Shaping an antibody interface against a VapC toxin

The target, a type II toxin-antitoxin VapC family toxin from Spirosomataceae: MIYFDTDVLINYLIEQDSVKNQKAIQLYQEASKNGVFFCSLLCLQEAAFVLARLKVSANDIKTMVDGLMTSQTVNYDVVNYRRAIELARKIGFQNINDCIHTALAETHCKELYTFNQSDFKKIQKHTQLK

The starting antibody Fv: VH: EVQLQESGPSLVKPSQTLSLTCSVTGDFIILNTWSWIRKFPGNKLEYMGYISLLGRTYYHPSLKSRISITRDTSKNQYYLQLNSVTTEDTATYYCASINDLVWGAGTTVTVSS VL: DIVLTQSPATLSVTPGDSVSLSCRASQSVENLFHWYQQKSHESPRLLIKYATTRASGIPSRFSGSGSGTDFTLSINSVETEDFGMYFCQQSYSRLFTFGGGTKLEIK

Predicted starting complex, target first:
């Protein structure tokens, strides 16, 4: 499974950056075709919030986030939360959501996709994810 | 499966507006970016523009003053309007999805008096 | 505008020959690059997406290679149904563009 962080999902759904949008389309199509697409309810929650701030209609937001939900979409549990707290203790609690994404990816996935590599480089020192 | 079908007139007089409809089945119109492409006599392909998931449009600069792409999500259709046509607008017009790279069958439009 | 230059304009071959079609971009398009086949009175058919990935239902004799500015479509052992027009397309810039086409015809 490949964990798609919220930034990749947002660039899939909107084309503000045309190059990132086209790359996100490619990554999603390849992952979906191979049955390895993964996102969490935290990803969908964050995506819905960003779309609302971009003034996307409520009905359109529902259609978009429902379209990304799969039978493997999960929320984090206490074990994921404790792991995320250990990561955040090392890199800062201002990044707590990225730490939760990382903890979920460690549990369910082999890889994590992001367009925000600078933020994830700090976390990468403390995880075996690629 | 996503399927696209163009409809509209096959003959338009110079200075009039060309109006085409693309009917989409197998997907919701808001889950893709939808485009219009035309093929001129002589096999030249031109990307005319698109309408994105958010309803934002992008147009080829040479067409920007006279093109409009719109959609109706309740009908699952999107539309091309090209104003002030000339004989140089004679072409086969295709609707196409950007995300799936799927094309409609095409409709030939002749601009002639 | 990103200009795509296809060569040759026409390629005359005998069925069973293996051929390569070239497309060069005026600037890097990374792998956001696609190949289409179009036969007379038909819509374009996607052959290769993202430079190297065959589209669903495309025979294995078709392959794509390259990245950045230089791209190649290869057809191993051309069959009679392969004759027609071939177009390249980039999706890197918001203004998507096509190459001028290569006609593959029987010798």
């Amino acid at each position: 499974m490949i964990y798609f962080d919220t930034d990749v999902l947002i660039n899939y759904l909107i084309e503000q950056d045309s190059v990132k949008n086209q790359k996100a389309i490619q990554l999603y199509q390849e992952a979906s075709k191979n049955g390895v697409f993964f996102c969490s309810l935290l990803c969908l929650q964050e995506a819905a919030f960003v779309l609302a701030r971009l003034k996307v209609s409520a009905n359109d937001i529902k259609t978009m986030v429902d379209g990304l939900m799969t039978s493997q979409t999960v929320n984090y549990d206490v074990v994921n939360y404790r792991r995320a707290i250990e990561l955040a203790r090392k890199i800062g609690f201002q990044n707590i959501n990225d730490c939760i994404h990382t903890a979920l990816a460690e549990t369910h996935c082999k890889e994590l996709y992001t367009f925000n590599q600078s933020d994830f480089k700090k976390i990468q020192k403390h995880t075996q994810l690629k | 499966e996503v399927q696209l079908q163009e409809s509209g007139p096959s003959l338009v007089k110079p200075s009039q507006t060309l109006s085409l409809t693309c009917s989409v089945t197998g997907d919701f119109i808001i889950l893709n970016t939808w485009s219009w492409i035309r093929k001129f006599p002589g096999n030249k392909l031109e990307y005319m523009g698109y309408i994105s998931l958010l309803g934002r449009t992008y147009y080829h600069p040479s067409l920007k003053s006279r093109i409009s792409i719109t959609r109706d999500t309740s009908k699952n259709q999107y539309y091309l309007q090209l104003n002030s046509v000339t004989t140089e607008d004679t072409a086969t017009y295709y609707c196409a999805s950007i995300n799936d790279l799927v094309w409609g069958a095409g409709t030939t439009v002749t601009v002639s008096s | 505008d990103i200009v795509l230059t296809q060569s040759p304009a026409t390629l005359s071959v005998t069925p069973g020959d293996s051929v390569s079609l070239s497309c060069r971009a005026s600037q890097s398009v990374e792998n956001l690059f696609h190949w289409y086949q179009q036969k007379s009175h038909e819509s374009p058919r996607l052959l290769i997406k993202y430079a190297t990935t065959r589209a669903s239902g495309i025979p294995s004799r078709f392959s794509g290679s390259g990245s950045g500015t230089d791209f190649t479509l290869s057809i191993n052992s051309v069959e009679t149904e392969d004759f027609g027009m071939y177009f390249c397309q980039q999706s890197y810039s918001r203004l998507f563009t096509f190459g001028g086409g290569t006609k593959l015809e029987i010798k």

The site is mostly helical, with loop residues including Ile14, Glu15, Gln16 and Val56. The binder's heavy chain (HC) meets target Leu13 to Glu15, Ile25, Gln29 and the stretch from Val56 to Met64. Its light chain (LC) runs along target Glu15 to Gln26. Numbering is sequential within each chain, rather than by an antibody scheme. All structures and binding effects are predictions from modelled interfaces, not measurements.

1. According to the prediction, HC p.Ile30Met/LC p.Tyr92Trp makes the binder far worse at holding the target. Originally, Ile30 (CDR-H1) rests against target Asp60 and Thr63, and Tyr92 (CDR-L3) against target Val19. The longer replacements may crowd these surfaces, but the variant cannot be placed reliably.

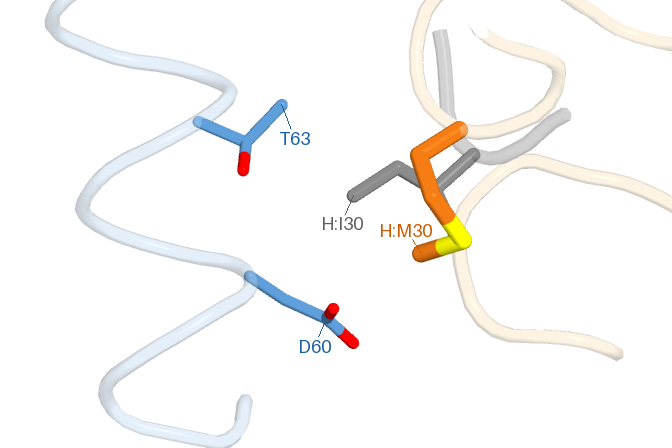
HC p.Ile30Met beside target Asp60 and Thr63, with the old side chain gray, the new one orange and target residues blue. Only one of the repeated predictions is pictured each time, with dashes for its possible hydrogen bonds; a bond that most other predictions lack is treated as absent in the text.

2. HC p.Tyr50Glu/LC p.Leu32Asp probably leaves binding much weaker, as modelled. Tyr50 (CDR-H2) grazes target Glu15, and Leu32 (CDR-L1) lies against target Gln22. No dependable arrangement emerges; plausibly, glutamate repels Glu15 or aspartate cannot replace leucine's nonpolar packing.

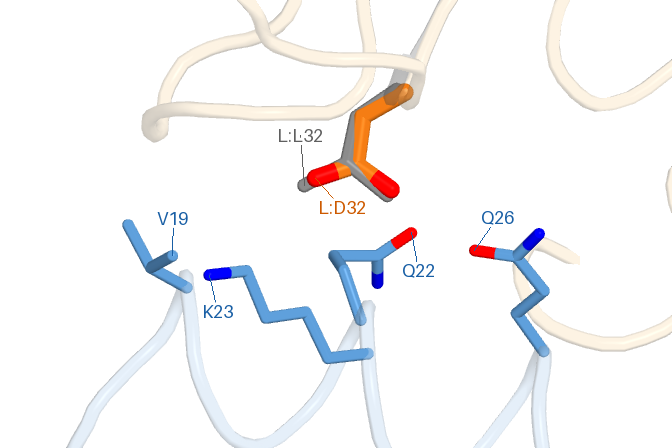
LC p.Leu32Asp, laid onto the earlier design's pose, with target Val19, Gln22, Lys23 and Gln26.

3. Our model estimates that HC p.Tyr50Asn/LC p.Phe96Trp greatly diminishes binding. The original rings only brush the target, Tyr50 at Glu15 and Phe96 (CDR-L3) at Gln22. Such light contacts do not explain the result, and the variant's placement is uncertain.

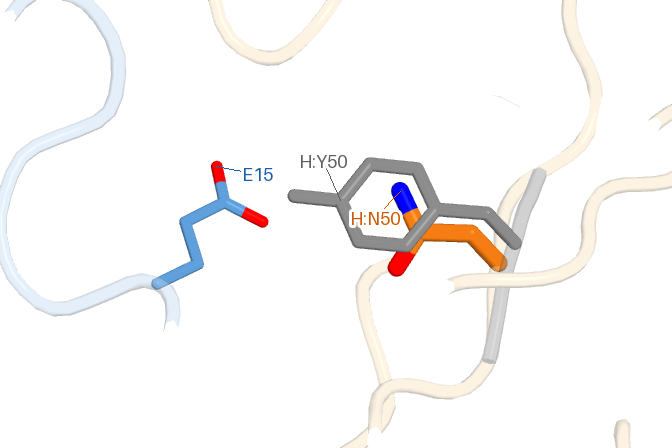
HC p.Tyr50Asn near target Glu15.

4. Computationally, the binder carrying LC p.Leu32Val/p.Tyr50Leu binds far less favorably than the best design so far. Leu32 and Tyr50 (CDR-L2) normally cover target Gln22 and Gln26, a helical turn apart. Smaller side chains may fall short of them, though no trustworthy structure confirms this.

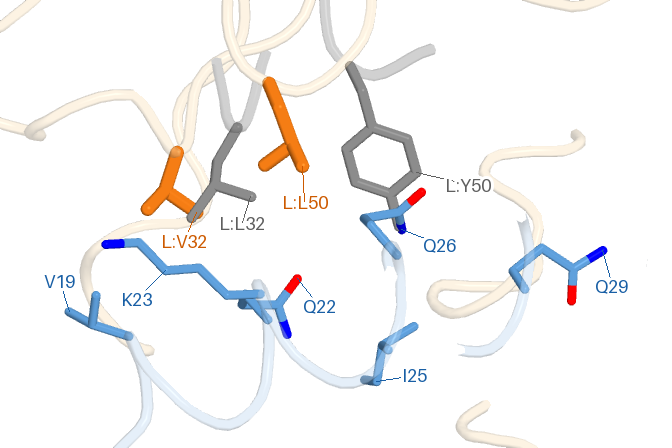
LC p.Leu32Val/p.Tyr50Leu with target Val19, Gln22, Ile25 and Gln26.

5. The prediction for HC p.Leu53Tyr/LC p.Asn31Asp is a much poorer hold. Leu53 (CDR-H2) sits against hydrophobic target Leu13 and Met64, while Asn31 (CDR-L1) hydrogen-bonds to target Gln26. The new geometry is unresolved, but tyrosine may be too bulky, and aspartate lacks asparagine's donor group.

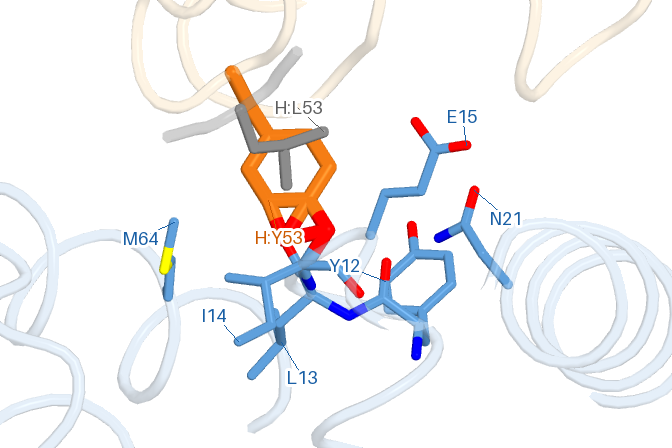
HC p.Leu53Tyr among target Tyr12, Leu13, Ile14 and Met64.

6. HC p.Leu31His/LC p.Leu32Arg is expected to leave binding far looser. The leucines, in CDR-H1 and CDR-L1, contact target Thr63 and Gln22 respectively. The model finds no convincing fit for their polar replacements, and arginine may also be unwelcome near target Lys23.

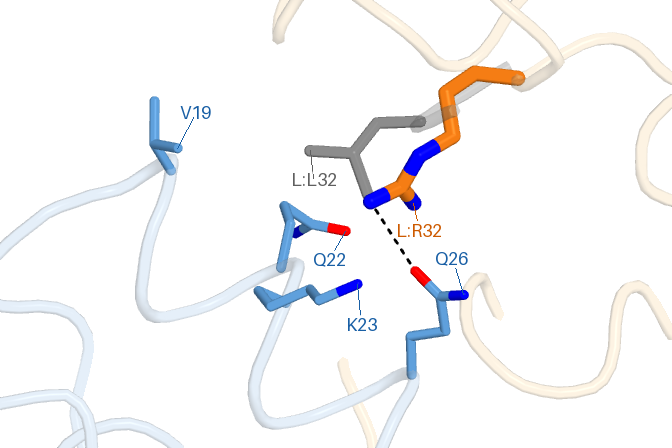
LC p.Leu32Arg with target Val19, Gln22, Lys23 and Gln26.

7. Our model estimates that HC p.Leu53Met/LC p.Ser91Ala boosts binding, and both edits carry forward. Met53 keeps target Leu13 and trades Met64 for Tyr12; its flexible chain may settle where a rigid ring could not. Ala91 (CDR-L3) still nestles against target Gln22 without serine's hydrogen bond, so that bond appears dispensable. Neither edit can be credited alone.

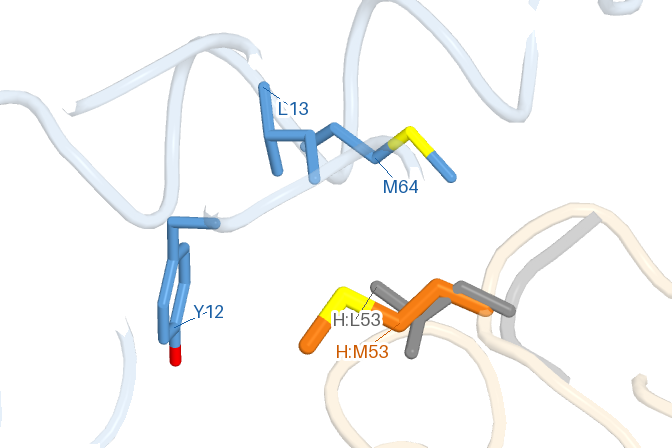
HC p.Leu53Met with target Tyr12, Leu13 and Met64.

8. Computationally, LC p.Leu32Gln/p.Ser93His binds unfavorably compared with the best design so far. Gln32 keeps target Gln22 and hydrogen-bonds to Gln26, but gives up leucine's current contact with Val19. His93 (CDR-L3), like serine, only skims the target. Elsewhere, LC Glu30 loses its salt bridge to target Lys23, LC Arg94 loses its hydrogen bonds to the target Glu15 and Gln16 backbone, and LC Lys49 approaches like-charged target Lys33. These costs apparently outweigh the new bond.

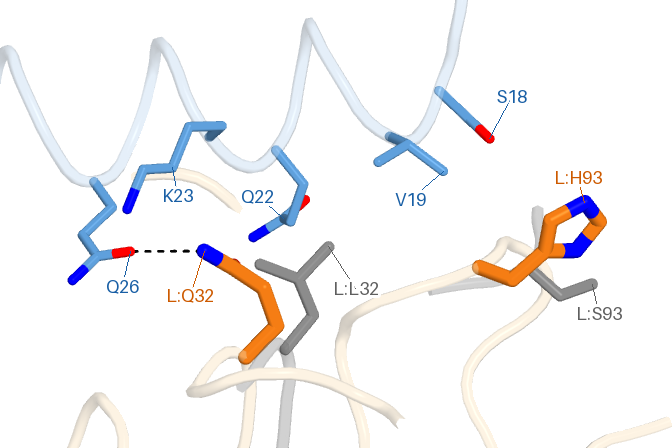
LC p.Leu32Gln/p.Ser93His with target Ser18, Val19, Gln22 and Gln26.

9. According to the prediction, HC p.Ser52Asp/p.Ile98Leu worsens the hold. Ser52 (CDR-H2) now only grazes target Glu15, and aspartate makes no lasting contact, perhaps through charge repulsion. Leu98 (CDR-H3) stays marginal, adding a faint touch on target Ile25 to that on Gln22. HC Arg56 gains a bond to the target Glu15 backbone, but LC Arg94 loses its backbone bonds.

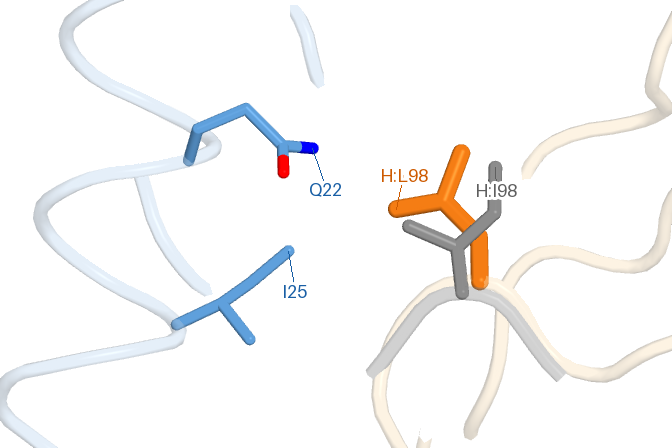
HC p.Ile98Leu near target Gln22 and Ile25.

10. HC p.Ser52Asp/p.Leu54Tyr probably leaves the modelled binding much less tight. Leu54 (CDR-H2) fits against target Ile14 and Val56, where a ring may be too large, and aspartate again puts an acid near target Glu15. Without a credible structure, both explanations remain inferences.

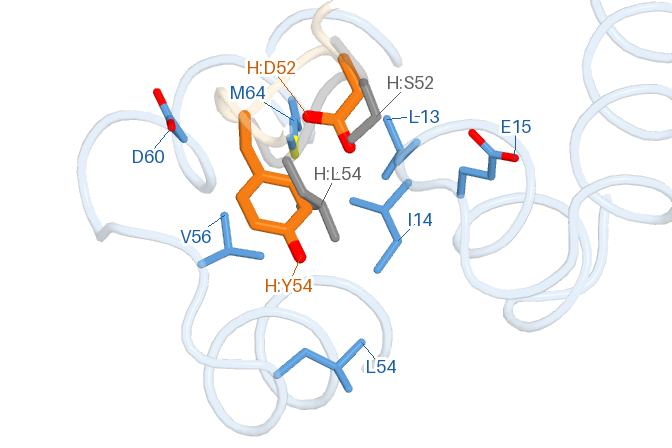
HC p.Ser52Asp/p.Leu54Tyr with target Ile14, Glu15, Val56 and Asp60.

11. Our model estimates that HC p.Ile30Val/p.Leu54Thr strengthens binding, and the pair is kept. Val30 preserves the contacts with target Asp60 and Thr63, while Thr54 retains Val56 but releases Ile14. Framework HC Arg71 gains a salt bridge to target Asp60, as LC Arg94 loses its own to Glu15. Smaller side chains may let the heavy chain settle closer.

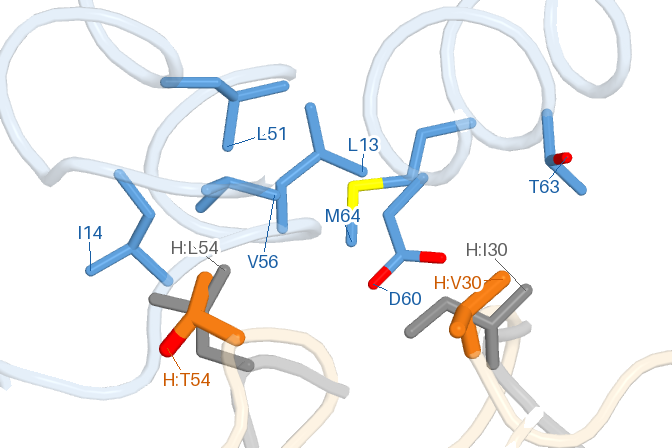
HC p.Ile30Val/p.Leu54Thr with target Ile14, Val56, Asp60 and Thr63.

12. Computationally, HC p.Asn99Gln/LC p.Leu95Pro compares unfavorably with the best design so far. Gln99 (CDR-H3) repeats asparagine's packing against target Ile25 and its main-chain bond to Gln29. LC position 95 (CDR-L3) stays off the target, but proline may reshape its loop: neighboring Arg94 regains the salt bridge to target Glu15 yet loses its backbone bonds. HC Asp100 also loses a hydrogen bond to target Gln29.

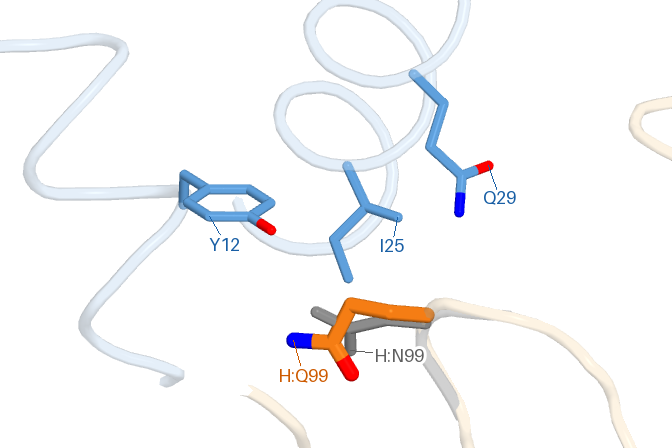
HC p.Asn99Gln with target Tyr12, Ile25 and Gln29.

13. The prediction makes LC p.Tyr50Gly/p.Phe96Leu far worse at holding the target. Glycine scarcely reaches target Gln26, which tyrosine covered, and Leu96 loses the packing that phenylalanine now makes against Gln22. LC Asn31 also drops its bond to Gln26. New contact between LC Leu32 and target Lys23 seems poor compensation for the missing rings.

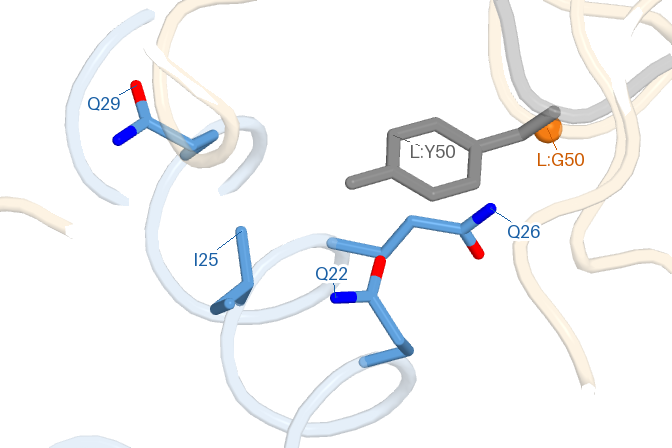
LC p.Tyr50Gly with target Gln22, Ile25, Gln26 and Gln29.

14. HC p.Phe28Asn/p.Ser52Ala is expected to tighten binding, and becomes the best design so far. Asn28 (CDR-H1) largely relinquishes phenylalanine's contact with target Thr63, while Ala52 packs against Glu15, which serine only grazed. HC Thr54 now contacts target Ile14 and Glu15 and hydrogen-bonds to the latter. Meanwhile, HC Tyr50 loses its packing and bond with Glu15, and HC Leu31 leaves target Met64. A snugger CDR-H2 may explain the gain, although the edits are not separated.

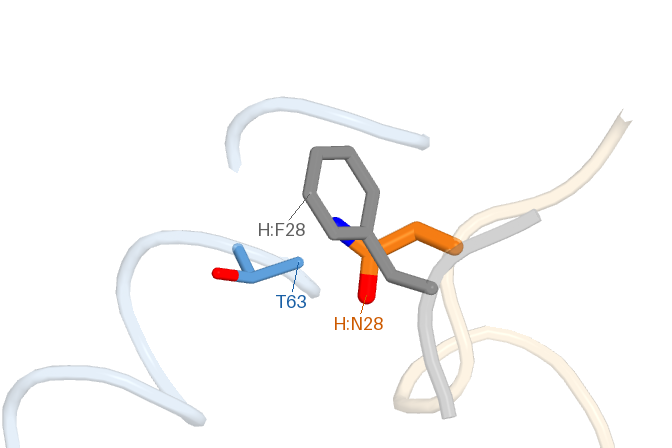
HC p.Phe28Asn near target Thr63.

15. Our model estimates that LC p.Thr53Ser/p.Arg94Leu diminishes binding. Ser53 (CDR-L2) loses only a faint contact with target Glu30. Leu94 (CDR-L3) still touches target Ser18, but its side chain cannot donate hydrogen bonds to the Glu15 and Gln16 backbone. That is the likelier cost, despite a new bond from the LC Tyr92 main chain to target Ser18.

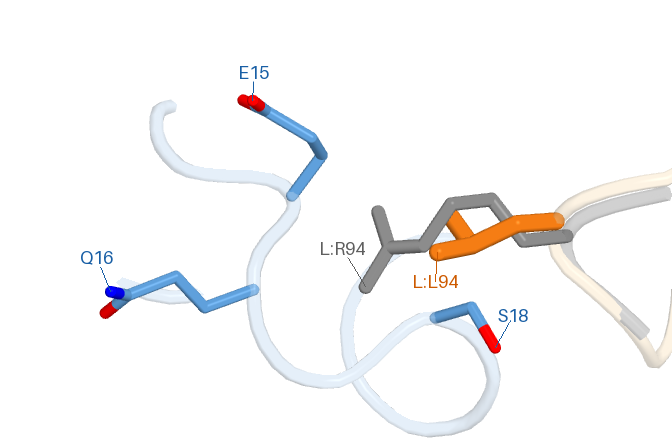
LC p.Arg94Leu with target Glu15, Gln16 and Ser18.

16. Computationally, HC p.Leu31Met/p.Ile98Val binds comparably to the best design so far, which stays in place. Met31 extends beyond target Thr63 to Met64 and Gly67, while Val98, like isoleucine, merely brushes Gln22. The broader contact brings no net predicted benefit.

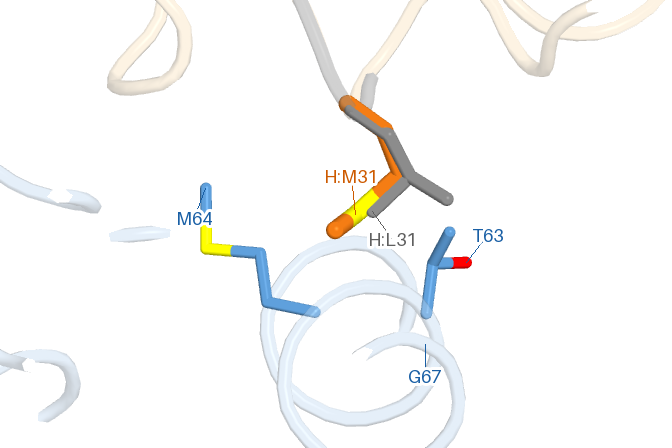
HC p.Leu31Met with target Thr63, Met64 and Gly67.

The best design overall is variant 14, combining HC p.Phe28Asn/p.Ile30Val/p.Ser52Ala/p.Leu53Met/p.Leu54Thr with LC p.Ser91Ala. Its interface is modelled with confidence, and it is predicted to bind far better than the start.

Final sequence: VH: EVQLQESGPSLVKPSQTLSLTCSVTGDNIVLNTWSWIRKFPGNKLEYMGYIAMTGRTYYHPSLKSRISITRDTSKNQYYLQLNSVTTEDTATYYCASINDLVWGAGTTVTVSS VL: DIVLTQSPATLSVTPGDSVSLSCRASQSVENLFHWYQQKSHESPRLLIKYATTRASGIPSRFSGSGSGTDFTLSINSVETEDFGMYFCQQAYSRLFTFGGGTKLEIK

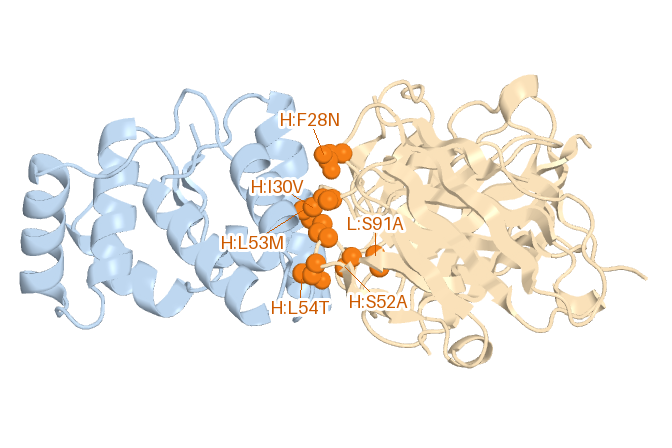
The final complex, with the target pale blue, the binder pale orange and side chains that differ from the start as orange spheres.

Since edits came in pairs, preferences at single positions remain inferences. On HC, the predictions favor compact, uncharged residues: Val30 against target Asp60, Thr63 and Met64, Ala52 against Glu15, and Thr54 against Ile14, Glu15 and Val56. Flexible, nonpolar Met53 suits target Tyr12 and Leu13. HC Arg56 and Arg71 answer the target's acidic Glu15 and Asp60, and HC Tyr58 also hydrogen-bonds to Glu15.

On LC, the predictions favor covering the target helix from Val19 to Gln26 with nonpolar or aromatic Leu32, Tyr50, Ala91 and Tyr92, with Glu30 pairing with target Lys23. LC Arg94 appears valuable for its bonds to the target Glu15 and Gln16 backbone, more than for a salt bridge. The predictions disfavor acids near target Glu15, bulky rings at HC 53 or 54, polar or shorter residues at LC 32, and removing the tyrosine ring at position 50 of either chain.